# Interface edits in a minibinder against a polymerase beta nucleotidyltransferase domain-containing protein

The target is a polymerase beta nucleotidyltransferase domain-containing protein from the Bacteroidota/Chlorobiota group.

Target sequence: MSDPYASYRATMRRRGEQARREQERRRRRARTTARRVAAYLRRTYGADRVVLFGSIAGEEIPLGPRSDIDLAVWGLDAADYFEAVARVQDEAAPFPVDLVRIEQCPESLRNVIQREGREL

Starting binder sequence: MTEFERRLRERIARSSPRLSPEEQEEVFRLILRFAEAQDRAARAGVRNVFRTPEGREALRVLREFLRRAR

In silico complex, binder last:
Amino acid sequence: MSDPYASYRATMRRRGEQARREQERRRRRARTTARRVAAYLRRTYGADRVVLFGSIAGEEIPLGPRSDIDLAVWGLDAADYFEAVARVQDEAAPFPVDLVRIEQCPESLRNVIQREGREL
Amino acid sequence: MTEFERRLRERIARSSPRLSPEEQEEVFRLILRFAEAQDRAARAGVRNVFRTPEGREALRVLREFLRRAR
């Protein structure tokens, strides 16, 4: 005699596995994009270091449809910052980018970046 | 005028040579307004400039100018 709950549980496992794979693919695309943006910042603006932080950097936090790529940058001139913010949005599409200059970030955020960041 | 403003004008002229002098001045003024908006957001504890209506609009306009400068 078939167990109707066994079929339901199998379906739910398959859906859960698919969701995890989709999240991993999306995270991989976002990280690949983040590396491209970091290279762009180094080439175009002479940035010294770029660090990925926030939800894309972690493994455990589910990504929303509009999850930002959070980047901290060293050595981006303050006079270049707003242009760089605008240009990286186009470079990273469809992912939004939140770009923070480490030289002007609040101490609490600097601590998060040190703790959770992944150098690109 | 401040050293930041002189450097900013120099950077705009270098990065956007296809903009007229009048357009370069518009970008300069827009960036100064962005810098002020970012300072206000930071004082209010808002890190992500995209999360404010002022910051989103300012970014939209700047992106449009820079696309024309290509």

All structures and effects on binding reported here come from computation, not from measurement.

## Trial 1: Phe34Ile + Arg63Ser

Phe34Ile + Arg63Ser ranks about level with the starting design, which remains the incumbent. In binder helix 2, isoleucine rests against target Phe82 as phenylalanine did, although binder Gln38 loses its contact with that ring. In helix 3, Arg63 lies against target Ala86 and Gln89 and forms a salt bridge with Asp90, whereas serine only grazes Ala86. Either that bridge is dispensable or the edits offset each other.

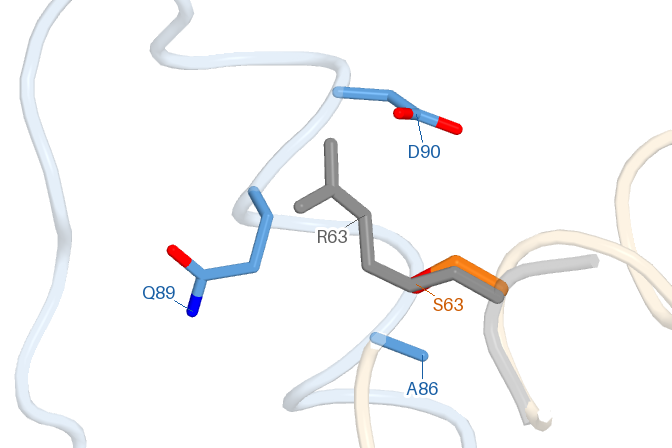
Arg63Ser near target Ala86, Gln89 and Asp90, with the old side chain in gray, the new one in orange and target residues in blue. The close-ups each come from a single predicted structure, whose polar contacts are dashed; a bond that most other predictions lack is treated as absent in the text.

## Trial 2: Gln38Pro

Gln38Pro ranks far worse than the incumbent. The glutamine, in binder helix 2, contacts target Phe82, but the proline variant cannot be placed reliably on the target. Proline lacks the backbone amide hydrogen that a helix uses for hydrogen bonding, so it probably distorts the segment facing Phe82.

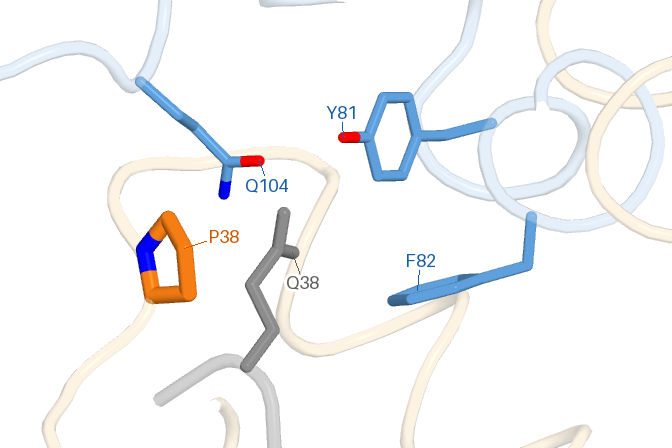
Gln38Pro overlaid on the earlier design's pose, with target Tyr81, Phe82 and Gln104.

## Trial 3: Arg63Leu

The predicted effect of Arg63Leu is negative, and the edit is dropped. Leucine keeps the helix 3 contact with target Ala86, loses Gln89 and sits against Asp90 without pairing with its charge. Binder Arg11 also stops packing against target Asp77, and binder Gln38 leaves Phe82. Since the serine variant in trial 1 loses the same salt bridge at no net cost, the penalty may come from placing a bulky nonpolar group beside a carboxylate.

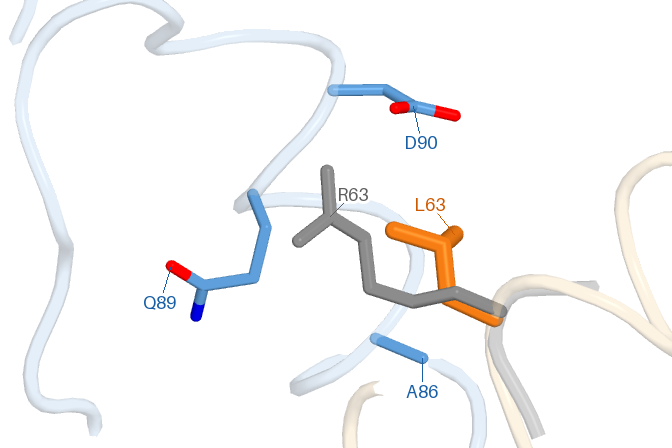
Arg63Leu beside target Ala86, Gln89 and Asp90.

## Trial 4: Arg11Tyr + Ala35Phe

Arg11Tyr + Ala35Phe has a large negative predicted effect and is discarded. In the incumbent, Arg11 of helix 1 forms salt bridges with target Asp77 and Asp80, while Ala35 of helix 2 fits against target Phe82. No dependable binding arrangement emerges for the variant. Tyrosine removes a complementary charge and phenylalanine may crowd Phe82, so either edit or both could be responsible.

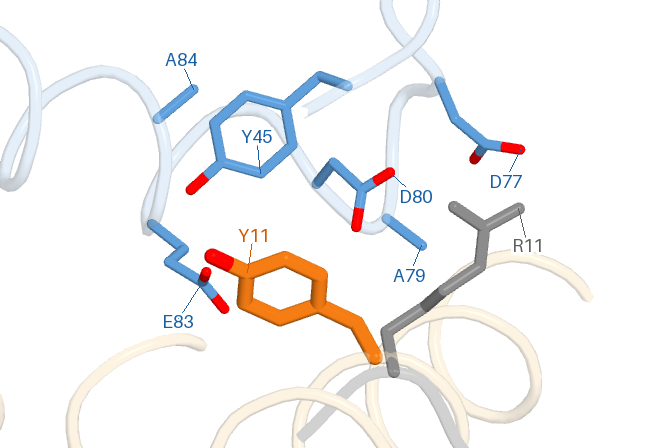
Arg11Tyr superimposed on the earlier design's pose, with target Tyr45, Asp77, Ala79, Asp80, Glu83 and Ala84.

## Trial 5: Pro17Ala

Pro17Ala ranks better and becomes the incumbent. The position lies in the binder loop after helix 1, and neither residue makes a lasting contact with the target. Elsewhere, binder Asp39 gains a hydrogen bond to target Gln104, binder Arg47 meets target Phe53, and binder Arg70 forms a salt bridge with target Asp90. Binder Arg11 loses its packing against target Asp77. The benefit appears indirect, perhaps because a less constrained loop lets the helices settle differently.

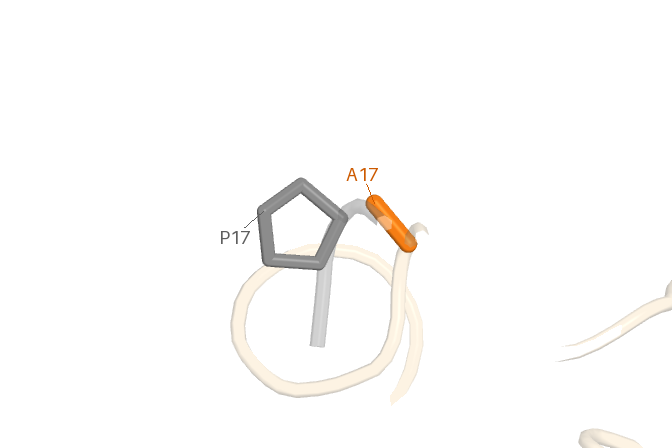
Pro17Ala, with no target residue near enough to be drawn.

## Trial 6: Ala41Arg + Leu59Tyr

With Ala41Arg + Leu59Tyr the design ranks far worse, so the incumbent stands. Ala41, in binder helix 2, has no consistent target contact, whereas Leu59 in helix 3 nestles against target Val85, Ala86 and Gln89. The variant's position on the target is uncertain. A longer, rigid tyrosine may not fit the leucine's space, although harm from the new arginine cannot be excluded.

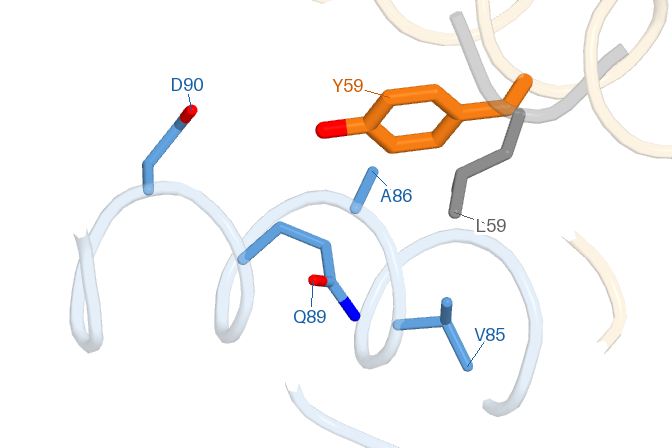
Leu59Tyr with target Val85, Ala86, Gln89 and Asp90.

## Trial 7: Arg70Trp

Arg70Trp ranks worse and is not kept. The binder's C-terminal arginine pairs with target Asp90 while sitting close to the like charge of target Arg87. Tryptophan lies against Arg87 and removes that repulsion, but it also gives up the salt bridge. The new packing apparently does not make up for the lost charge pair.

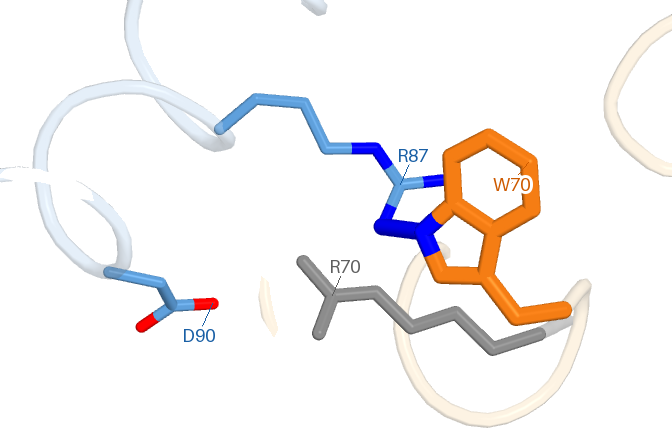
Arg70Trp next to target Arg87 and Asp90.

## Trial 8: Leu66Lys

The predicted effect of Leu66Lys is strongly negative, and leucine stays. From binder helix 3, Leu66 lies against target Glu83 and Arg87 and makes a backbone hydrogen bond to Arg87. The lysine variant yields no reliable placement. Although both target neighbors are charged, the site probably favors a branched nonpolar group that covers the aliphatic parts of their side chains. Lysine could also be repelled by Arg87.

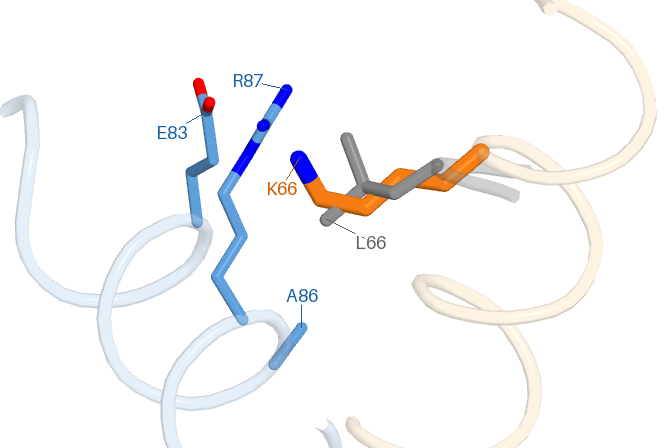
Leu66Lys with target Glu83, Ala86 and Arg87.

## Trial 9: Arg63Leu

Arg63Leu, now made in the Ala17 incumbent, again ranks worse and is dropped. As before, leucine touches target Ala86 and Asp90 but gives up the Gln89 contact and the salt bridge. Binder Arg70 also loses its bridge to Asp90, and a new one between binder Arg56 and target Asp68 does not rescue the design. The repeated result supports the inference that leucine is a poor neighbor for Asp90.

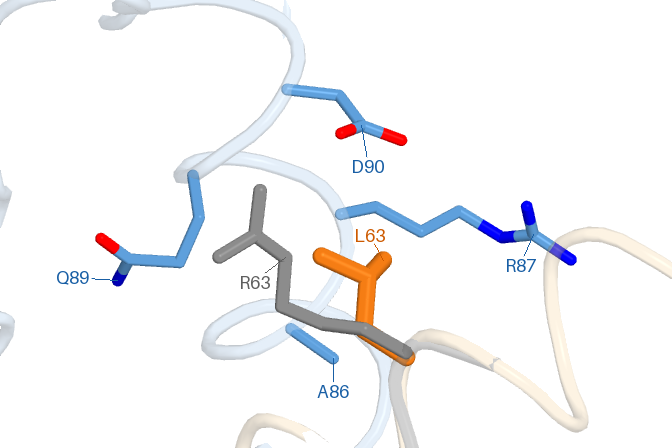
Arg63Leu among target Ala86, Arg87, Gln89 and Asp90.

## Trial 10: Phe4Trp

Phe4Trp has a negative predicted effect, leaving the incumbent in place. Phe4, in binder helix 1, sits against target Ala78 and Ala79, whereas tryptophan only brushes these residues and Phe82. Binder Asn48 gains packing against target Asp98, but binder Asp39, Phe50 and Leu62 lose contacts with target Gln104, Tyr81 and Phe82, respectively. The larger ring seems to fit the alanine patch poorly and may shift the whole binder.

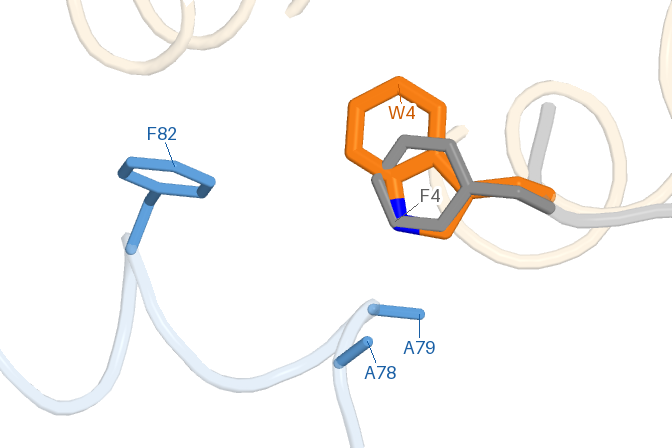
Phe4Trp near target Ala78, Ala79 and Phe82.

## Trial 11: Ala37Leu + Gln38Arg

Ala37Leu + Gln38Arg ranks better, and both helix 2 edits are carried forward. Binder Gln38, which by this stage only skims target Gln104, gives way to an arginine that lies against target Phe82. Position 37 has no persistent target contact before or after. Binder Asp39 and Asn48 lose hydrogen bonds to target Gln104 and Asp98, and binder Arg47 leaves target Phe53. Arginine's long side chain suits an aromatic neighbor, and leucine might improve the binder's internal packing, but their contributions cannot be separated here.

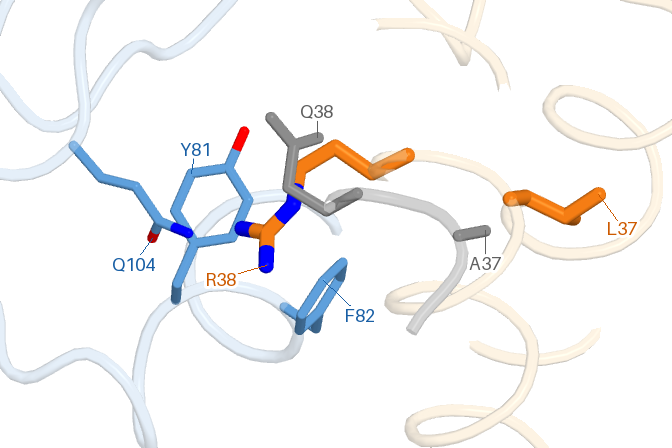
Ala37Leu + Gln38Arg with target Tyr81, Phe82 and Gln104.

## Trial 12: Arg38His

The predicted effect of Arg38His is roughly neutral, so the incumbent keeps arginine. Histidine preserves the contact with target Phe82 and adds packing and a hydrogen bond with Tyr81, while binder Leu59 gains contact with target Val85. These additions bring no clear advantage, which suggests that different side chains serve equally well on this side of Phe82.

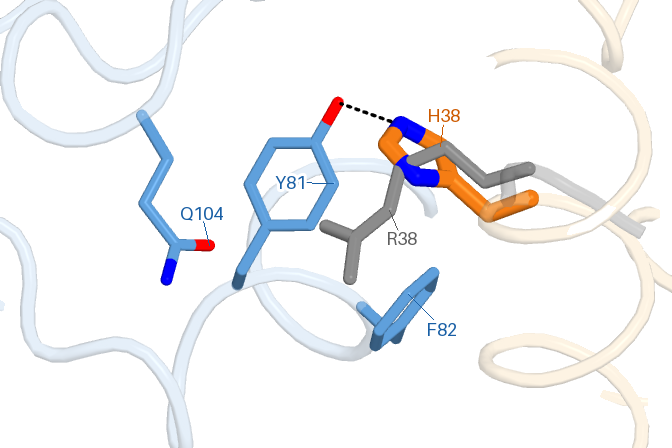
Arg38His beside target Tyr81, Phe82 and Gln104.

## Trial 13: Asn48Tyr

Asn48Tyr ranks worse and is set aside. In the binder loop between helices 2 and 3, Asn48 hydrogen-bonds to target Asp68 and touches Asp98. Tyrosine still touches Asp98 but bonds to target Asp70 instead. The salt bridge with Asp98 passes from binder Arg47 to Arg51, and binder Leu59 picks up target Val85. The bulky ring may rearrange the loop unfavorably over this acidic patch, but the contacts alone do not explain the decline.

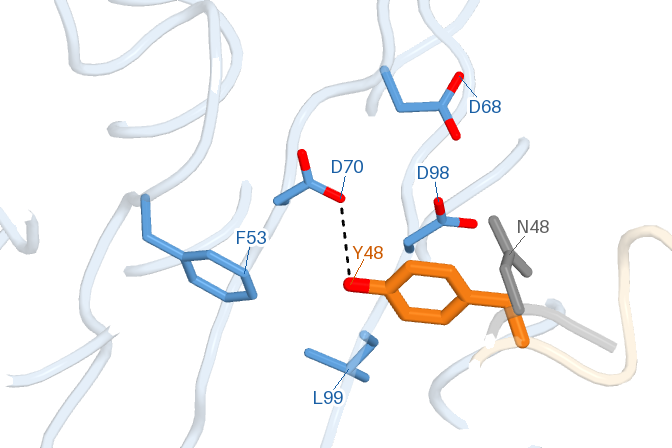
Asn48Tyr with target Phe53, Asp68, Asp70, Asp98 and Leu99.

## Trial 14: Phe34Met

The predicted effect of Phe34Met is positive, and the variant becomes the incumbent. Both side chains reach target Phe82 from binder helix 2. Binder Leu59 gains contact with target Val85, but it does so in trials 12 and 13 without a better ranking. Flexible methionine may mold around Phe82 more closely than a rigid ring does, and perhaps more closely than the branched isoleucine of trial 1.

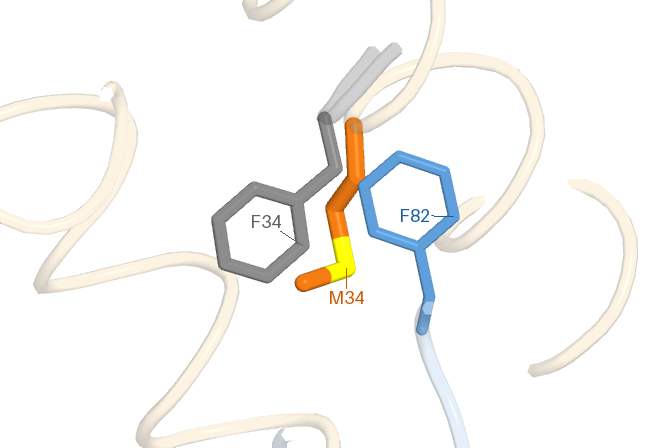
Phe34Met next to target Phe82.

## Trial 15: Ser15Arg + Arg67His

Ser15Arg + Arg67His leaves the ranking essentially unchanged and is not adopted. In binder helix 1, serine's hydrogen bond to target Glu83 is replaced by salt bridges with Asp80 and Glu83 and packing against Tyr45 and Glu83. In helix 3, the salt bridge from position 67 to target Asp90 becomes a hydrogen bond with packing. Among other shifts, binder Arg47 gains a bridge to target Asp70, while binder Leu66 and Arg70 lose a hydrogen bond and packing, respectively, with target Arg87. A gain at one site may cancel a loss at the other.

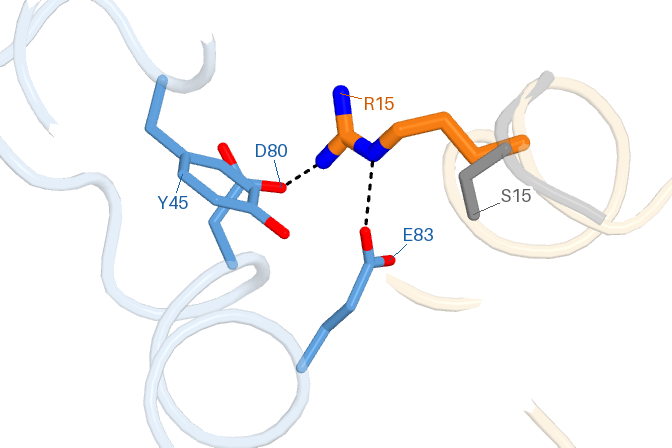
Ser15Arg near target Tyr45, Asp80 and Glu83.

## Trial 16: Arg38Asp

Arg38Asp ranks about the same as the incumbent, which is retained. Aspartate still contacts target Phe82, while binder Arg11 shifts away from target Asp77 toward Tyr45 and Glu83, forming a salt bridge with the latter. Tolerance of a charge reversal suggests that the gain in trial 11 does not depend on a positive charge at position 38.

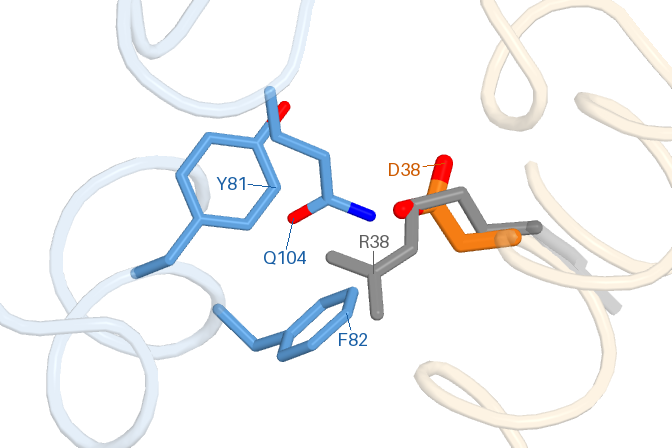
Arg38Asp with target Tyr81, Phe82 and Gln104.

## Final design

The best design is the incumbent from trial 14. It carries Pro17Ala + Phe34Met + Ala37Leu + Gln38Arg, ranks far better than the starting design and has a confidently predicted interface.

Final binder sequence: MTEFERRLRERIARSSARLSPEEQEEVFRLILRMAELRDRAARAGVRNVFRTPEGREALRVLREFLRRAR

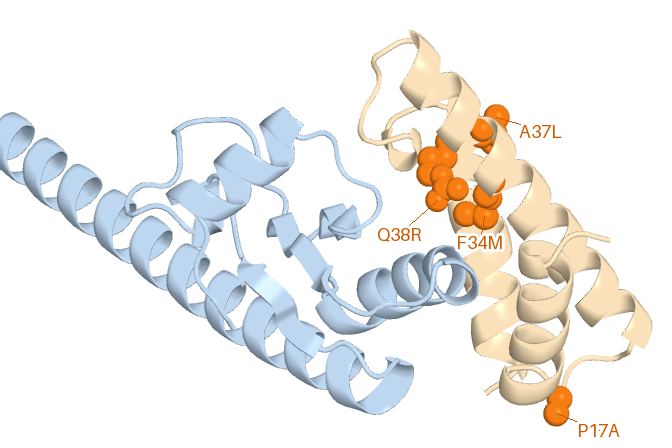
The whole final complex, with the target in pale blue, the binder in pale orange and side chains that differ from the start as orange spheres.

## What the predictions favor

The predictions favor a largely nonpolar core over target Phe82, Val85 and Ala86. Binder Ile31, Met34, Ala35, Arg38, Phe50 and Leu62 surround Phe82, and Leu59 covers Val85 and Ala86. Methionine is preferred to phenylalanine at position 34, while position 38 accepts arginine, histidine or aspartate. On the flanks, binder Phe4 suits target Ala78 and Ala79, and binder Leu66 suits the surface formed by target Glu83 and Arg87. Away from the interface, alanine is preferred to proline at loop position 17.

Around the core, binder arginines meet the target's aspartates: Arg7 and Arg11 pair with Asp77, Arg11 also with Asp80, Arg47 with Asp98, Arg51 with Asp68, and Arg63 and Arg67 with Asp90. Extra polar contacts do not necessarily improve the ranking.

The predictions argue most strongly against proline at binder position 38 and lysine at 66, and against Arg11Tyr + Ala35Phe and Ala41Arg + Leu59Tyr, which are tested only as pairs. They also disfavor tryptophan at 4, tyrosine at 48, and the exchange of arginine for leucine at 63 or tryptophan at 70, near target Asp90.